The target is a DUF6888 domain-containing protein from Cyanophyceae: MRIANCELRIVLTREATEAQLKSLYRVGYQLTYTMLQPIHLICLDNRTLNIYILAGHNEELEFQILPNGEVF

Starting antibody Fv, with heavy (HC) and light (LC) chains each numbered sequentially: VH: QVELVQSGAEVKKPGESLKISCKGSGYGLTNYLMGWVRQAPGKGLEWMGIISPLFDDIRYSPSFQGQVTISADKSISTAYLQWSSLKASDTAMYYCARTAQRRRQIFAEYWGQGTLVTVSS VL: DIALTQPASVSGSPGQSITISCTGTSSDGREISSVSWYQQHPGKAPKLMIYEDSERSSGVSNRFSGSKSGNTASLTISGLQAEDEADYYCSSVDGSEVNIVFGGGTKLTVL

Computed backbone of the complex, before any changes:
């Protein structure tokens, strides 16, 4: 059985800010528990240092988490 | 069908406060971002900032940081733009816009009808 | 920081094609991101015409087409009609990727 903590640990702990990691949990919870949507990609953009999230059954949901933890 | 309905025109004096609203209808207001755009008389479009109603996070364009307050009440699907002390230079049309994000690019997909704010002595 | 430059005005005759340019500069020297185009008739809210450089928004005539090469985007209107007379704005995003930046706008005059 998968757990969310294992997936969140893989890519982002090395360079993401603490605020970004907290927000990644908020977004993950919203997508998987509240909206019942799949997450396809989580990555850190080296140019902006935003976390980018691609989600939704048709890849129609996109989110960015800024270094200060703001989610858009 | 997505619809954005803004509060009515306002005539104010310098120094007065003002809060204008943008009510969204149609599904997904909490799943999309709401932006505010200013257009001074005879001038072009200026991006003011954006709010995520779902996460209650706000980002202002640098030109508007500290000049206005953007907020939302997702329980009534309404976004707000607020001034604590109006100036004559705040005279403009103000649009709300629901944005979409594709491939890390945002664009204003749906627009409100605009709220004309006139600030004069 | 990015800035988008458009011509102040363009004109054309009914039935002809016209092109409106949008040229971006970025303070870090990177190529500007995807461009969107908006049409605004006098007294009306803007309307999204093109997004992702070339994708037409729902309900937009195929007479409108967009393209981008490097830092220059173009909106082309074929079969020009009187109703196309409006202001046109390009837009992109700033370095944070969450703020829109608009061009200065182009007034299109038909005839």
């Amino acid at each position: 059985m998968r757990i969310a903590n294992c997936e969140l640990r893989i890519v982002l702990t090395r360079e993401a800010t603490e605020a970004q990691l907290k927000s990644l949990y908020r977004v993950g919870y919203q997508l998987t528990y509240t909206m019942l949507q799949p997450i396809h990609l989580i990555c850190l953009d080296n140019r902006t240092l935003n976390i980018y999230i691609l989600a939704g059954h048709n890849e129609e949901l996109e989110f960015q988490i800024l270094p200060n933890g703001e989610v858009f | 069908q997505v619809e954005l309905v803004q509060s009515g025109a306002e005539v104010k004096k310098p120094g007065e406060s003002l809060k204008i609203s943008c009510k969204g209808s149609g599904y997904g207001l909490t799943n999309y971002l709401m932006g505010w755009v200013r257009q001074a008389p005879g001038k072009g479009l200026e991006w003011m900032g954006i709010i995520s109603p779902l996460f209650d996070d706000i980002r202002y364009s640098p030109s508007f940081q500290g000049q206005v307050t953007i907020s939302a009440d997702k329980s009534i699907s309404t976004a707000y733009l607020q001034w604590s002390s109006l100036k004559a230079s705040d005279t403009a049309m103000y649009y709300c816009a629901r944005t979409a994000q594709r491939r890390r690019q945002i664009f204003a997909e749906y627009w409100g009808q605009g709220t004309l704010v006139t600030v004069s002595s | 920081d990015i800035a988008l430059t458009q011509p102040a005005s363009v004109s054309g005759s009914p039935g002809q094609s016209i092109t409106i340019s949008c040229t971006g500069t970025s303070s870090d020297g990177r190529e500007i991101s995807s461009v969107s185009w908006y049409q605004q008739h006098p007294g009306k809210a803007p309307k999204l015409m093109i997004y992702e450089d070339s994708e037409r928004s729902s309900g937009v005539s195929n007479r409108f087409s967009g393209s981008k090469s490097g830092n220059t985007a173009s909106l082309t209107i074929s079969g020009l009609q009187a109703e196309d007379e409006a202001d046109y704005y390009c837009s992109s995003v700033d370095g944070s990727e969450v703020n829109i930046v608009f061009g200065g706008g182009t007034k299109l005059t038909v005839l």

Every structure and outcome below is a computed prediction, not a laboratory measurement.

Problem: What do HC N31R in CDR-H1 and LC V98D in CDR-L3 do to the starting design?

Solution: Computed binding goes down sharply, so the start remains the running best. HC N31 only grazes target M35, while LC V98 rests against target L66 and F72. The mutant cannot be placed reliably. A charge against those hydrophobic residues is a plausible cost, though either change could be responsible.

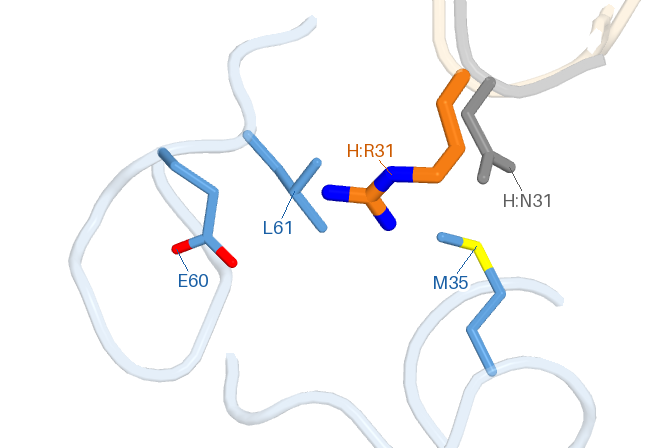
HC N31R overlaid on the earlier pose near target M35, E60 and L61, with the old side chain gray, the new one orange and the target's residues blue. Only one of the repeated predictions is pictured each time, with dashes for its possible hydrogen bonds; the discussion ignores those that don't recur across predictions.

Problem: How does HC N31G fare together with HC F55I in CDR-H2?

Solution: Predicted binding is greatly reduced, and the mutant's position on the target is uncertain. The HC F55 ring lies among target R26, V27, Q30, F63 and V71. A smaller, branched isoleucine may fill that space poorly, but its effect cannot be separated from the glycine's.

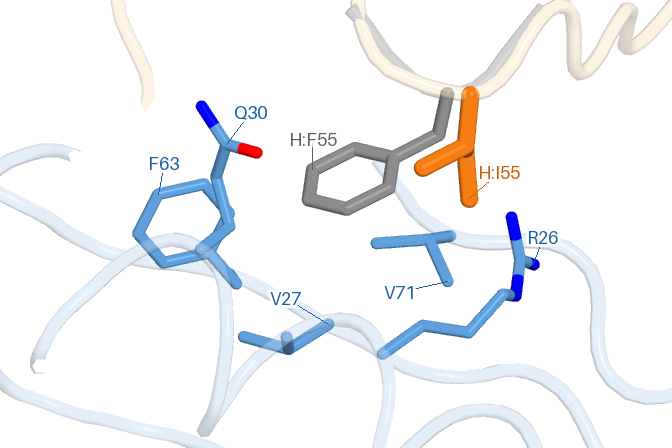
HC F55I overlaid on the earlier pose, with target R26, V27, Q30, F63 and V71.

Problem: What follows from HC I58W in CDR-H2 plus LC S96L in CDR-L3?

Solution: Computed binding falls steeply. HC I58 only brushes target E70 and F72, and the LC S96 backbone hydrogen-bonds to target N50. No dependable complex emerges for the mutant, so crowding by the larger side chains is only a guess.

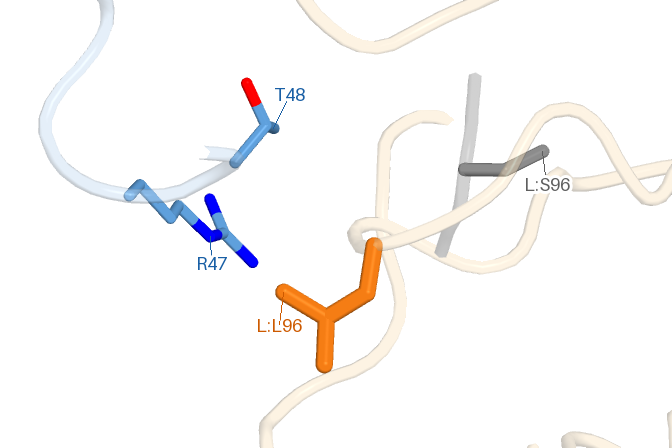
LC S96L with target R47 and T48.

Problem: What happens with LC E97G alone, in CDR-L3?

Solution: Predicted binding is greatly improved, and this mutant becomes the running best. The glutamate forms a salt bridge with target R47, touches T48 and hydrogen-bonds to Q64, but it also sits near the negative D45. Glycine bonds to target Q64 through its backbone instead. Elsewhere, LC R30 gains a hydrogen bond to the target R47 backbone, HC S52 meets target F72, and HC F55 leaves target R26. Relief from charge repulsion, perhaps with a more flexible loop, seems to outweigh the lost salt bridge.

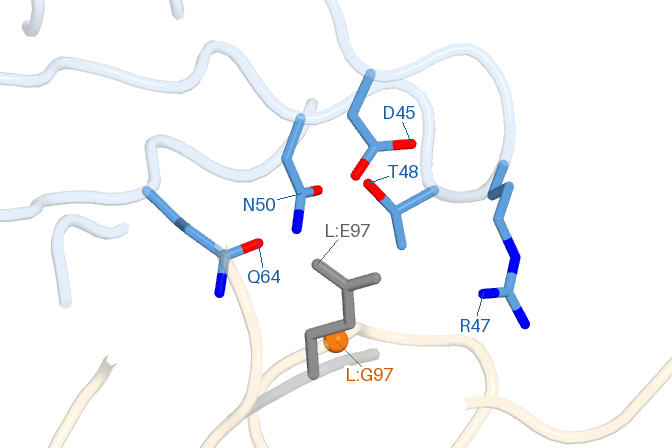
LC E97G with target D45, R47, T48, N50 and Q64.

Problem: What is the effect of HC D56G in CDR-H2?

Solution: Predicted binding is essentially unchanged, and the running best stays. Neither residue makes lasting contact with the target, which fits a tolerant position.

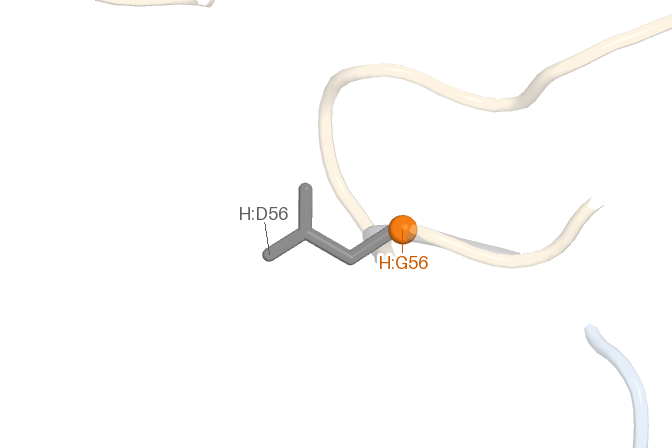
HC D56G, with no target residue close enough to show.

Problem: How does a mutant with HC D57Y in CDR-H2 and LC S33L in CDR-L1 compare?

Solution: Its computed binding is far lower. HC D57 forms a salt bridge with target R26 and a hydrogen bond to the target V71 backbone. Tyrosine lies against target E70, V71 and F72 and hydrogen-bonds to R26, but gives up the charge pair and the backbone bond. LC L33 makes fuller contact with target R47 than serine does. The lost polar contacts may outweigh the added packing, although the leucine could also be at fault.

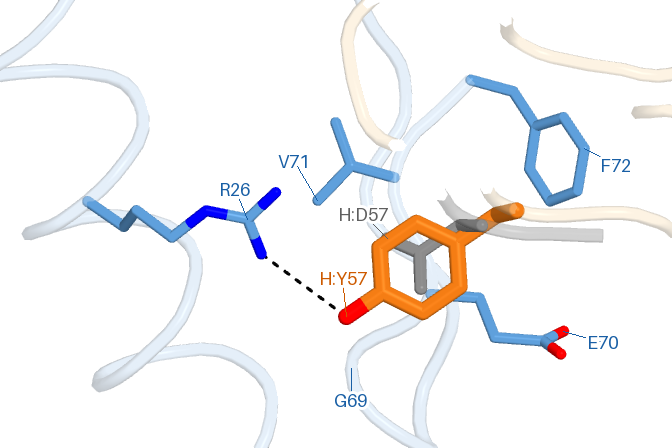
HC D57Y with target R26, E70, V71 and F72.

Problem: CDR-H3 receives HC A108P and HC E109D. What results?

Solution: Computed binding goes up, and both changes join the running best. Neither position holds onto the target before or after, but HC L54 gains contact with target M35 and F63. The pair may act indirectly through loop shape, since proline restricts the backbone, though neither change is tested alone.

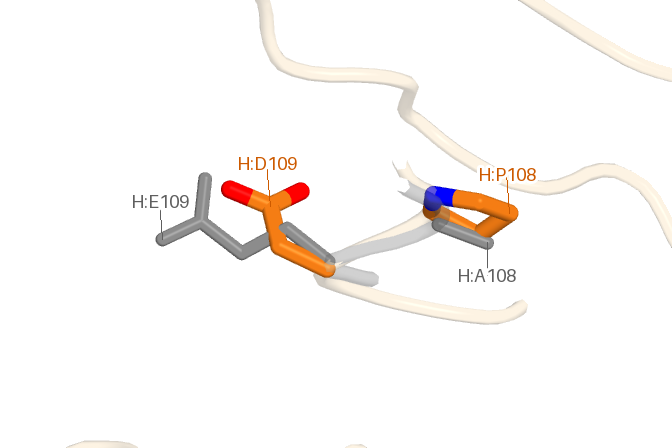
HC A108P and HC E109D, with no target residue within drawing range.

Problem: What does HC Q101M do in CDR-H3?

Solution: It greatly reduces predicted binding. The glutamine hydrogen-bonds to target Q64 and to the backbones of target E62 and F72. Methionine is similar in size but lacks the amide that donates and accepts such bonds, which probably explains why the mutant finds no well-defined placement.

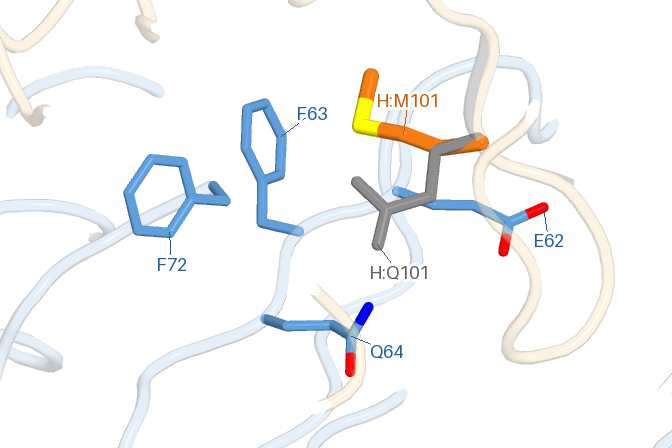
HC Q101M overlaid on the earlier pose, with target E62, F63, Q64 and F72.

Problem: What comes of combining HC L33V in CDR-H1 with LC V98Q?

Solution: A large drop in computed binding follows. Both new residues still touch target F72, and LC Q98 still reaches target L66. However, HC Q101 trades its hydrogen bonds for simple contact with target F72, while HC R102 gains a salt bridge with target E62 and a backbone bond to Q64. A shorter side chain or a more polar one beside target F72 may disturb the neighbouring network.

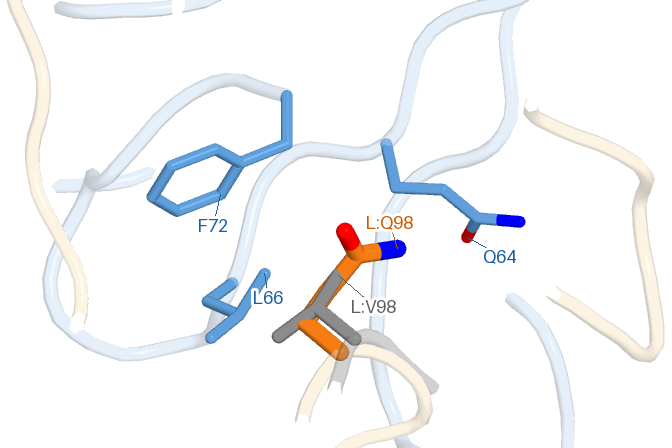
LC V98Q with target Q64, L66 and F72.

Problem: How do HC R104F in CDR-H3 and LC S96N perform?

Solution: Predicted binding is reduced. HC R104 lies against target C6 and Y52, forms a salt bridge with D45 and bonds through its backbone to E62. Phenylalanine spreads over target I3, N5, C6, C43, D45 and Y52 but makes neither polar link. LC N96 keeps the backbone bond to target N50, while HC R59 loses target L66. Broader packing apparently fails to replace the arginine's polar contacts.

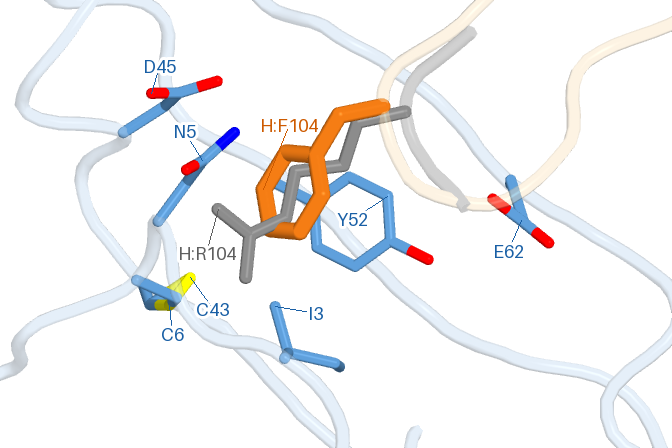
HC R104F with target I3, N5, C6, C43, D45, Y52 and E62.

Problem: What about HC R104M with LC G95N in CDR-L3?

Solution: Computed binding goes down. Methionine touches target N5, D45 and Y52 without the salt bridge or the bond to E62. LC N95 adds a hydrogen bond to target R47, which glycine only skims. That gain seems too small to compensate, especially as HC L54 loses target M35 and HC R59 loses target L66.

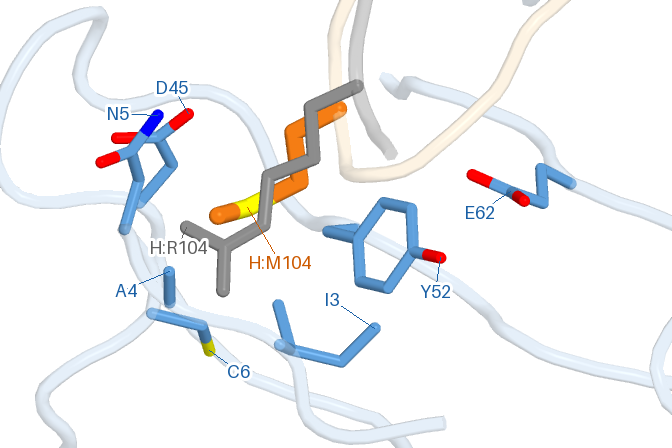
HC R104M with target N5, C6, D45, Y52 and E62.

Problem: Where do HC I58E and HC R104D leave the design?

Solution: They lower its predicted binding. HC position 58 stays at the fringe of target E70 and F72. HC D104 keeps no stable target contact, plausibly because target D45 repels it. HC R103 loses its backbone bond to target E62 and meets Y52, and a new salt bridge from HC R102 to target E62 does not rescue the mutant.

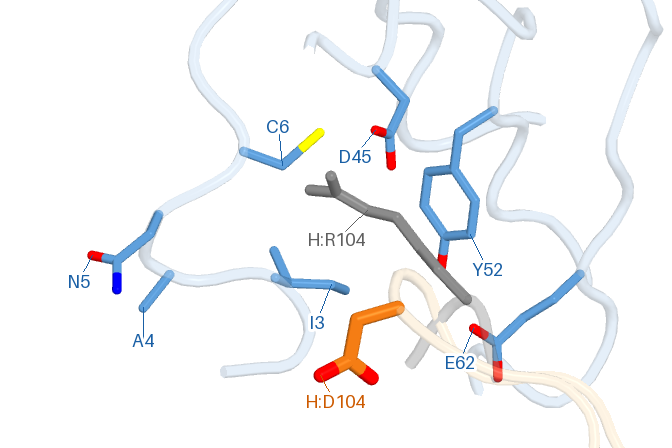
HC R104D with target C6, D45, Y52 and E62.

Problem: What if HC D57N accompanies HC R104M?

Solution: Predicted binding is reduced. Asparagine keeps the bond to the target V71 backbone and the contacts with E70 and F72, but not the R26 salt bridge. Methionine lies along target I3, N5, C6, D45 and Y52 without the arginine's polar links. HC L54 and HC F55 also lose target Q30, and HC L54 loses target M35. The missing charge pairs are a likely cause, though their shares are unknown.

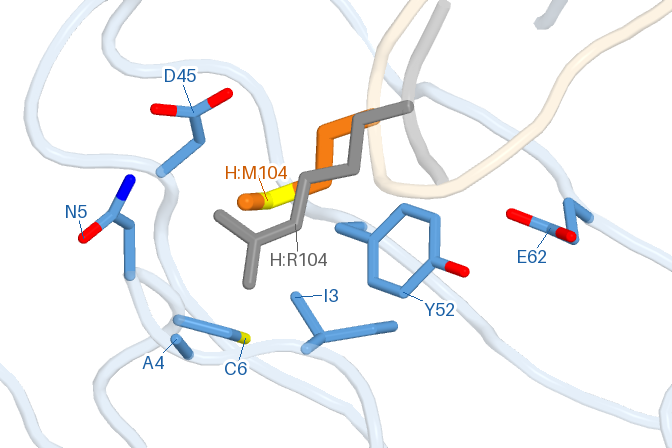
HC R104M with target I3, N5, C6, D45 and Y52.

Problem: How does the design respond to HC R103G in CDR-H3 and LC V98A?

Solution: Computed binding drops heavily, and no trustworthy arrangement emerges. In the running best, HC R103 touches target I3 and bonds through its backbone to target E62. Glycine may loosen that loop, and alanine may be too short to cover target L66 and F72.

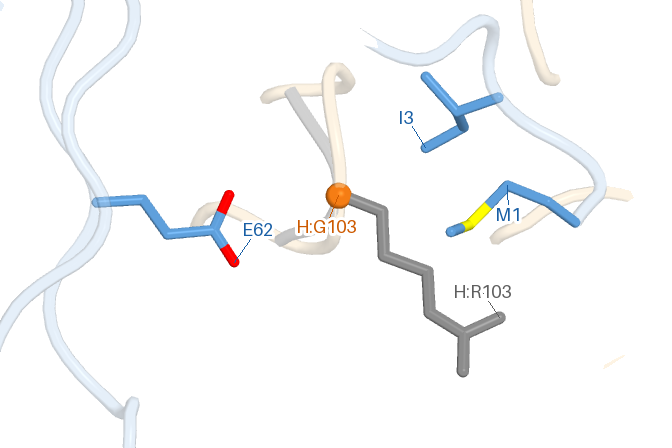
HC R103G overlaid on the earlier pose, with target M1, I3 and E62.

Problem: What does LC S34T in CDR-L1 bring?

Solution: Computed binding stays about level, and the change is not kept. Neither small hydroxyl side chain engages the target steadily. HC L54 loses contact with target M35, apparently at little cost.

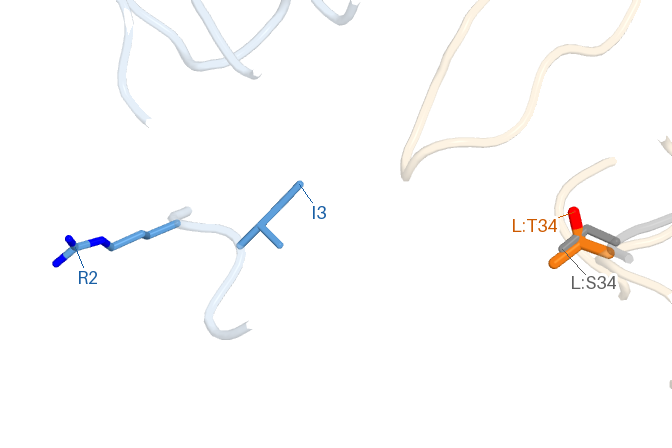
LC S34T with target R2 and I3.

Problem: What happens when HC G28T in CDR-H1 is paired with HC D56G?

Solution: Predicted binding is improved, and both changes enter the running best. Neither position has a persistent target contact before or after, so contacts do not explain the gain. HC D56G alone is neutral in an earlier background, which hints at HC G28T or the combination without settling the matter.

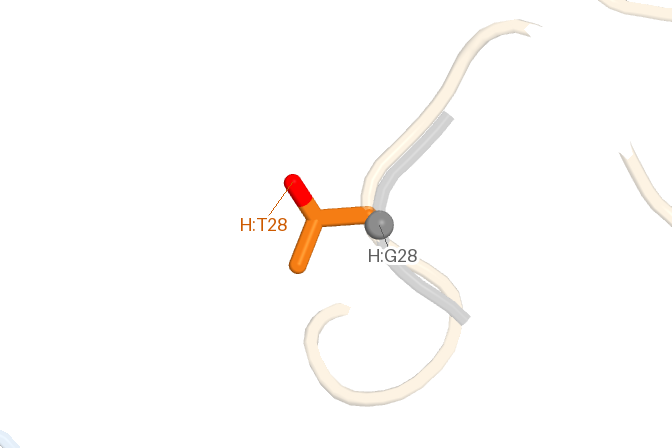
HC G28T, with no target residue near enough to appear.

The best design overall carries HC G28T, D56G, A108P and E109D with LC E97G, and its predicted binding is far above that of the start: VH: QVELVQSGAEVKKPGESLKISCKGSGYTLTNYLMGWVRQAPGKGLEWMGIISPLFGDIRYSPSFQGQVTISADKSISTAYLQWSSLKASDTAMYYCARTAQRRRQIFPDYWGQGTLVTVSS VL: DIALTQPASVSGSPGQSITISCTGTSSDGREISSVSWYQQHPGKAPKLMIYEDSERSSGVSNRFSGSKSGNTASLTISGLQAEDEADYYCSSVDGSGVNIVFGGGTKLTVL

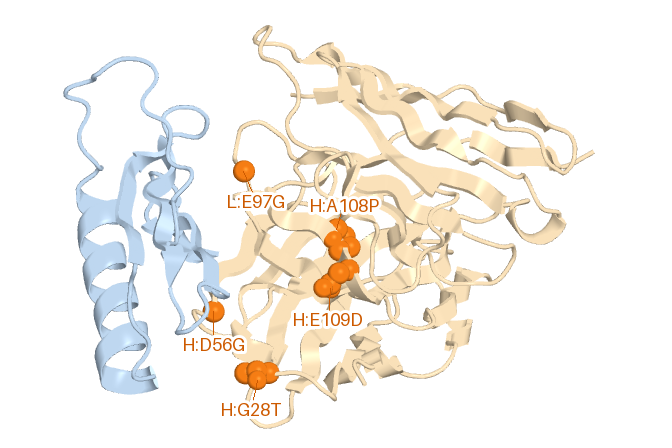
The whole final complex, with the target pale blue, the binder pale orange and side chains that differ from the start as orange spheres.

The predictions favor a hydrophobic surround for target F72, supplied by HC L33, HC I50 and LC V98, with the valine also covering target L66. Nearby, leucine at HC 54 and an aromatic ring at HC 55 suit the surface around target Q30 and F63.

They also favor matched charges: HC D57 with target R26, HC R59 with target E70, and HC R104 with target D45. HC 101 does best with glutamine, whose amide suits target Q64 and the nearby backbone. At LC 97 they prefer glycine, which reaches target Q64 without bringing an acid close to D45.

The models argue against acids near target D45, polar or smaller residues in the hydrophobic patches, and trading the heavy chain's salt bridges or hydrogen bonds for extra packing, although much of that evidence comes from paired changes. Loop positions outside the contact surface remain worth varying, since they too can raise computed binding.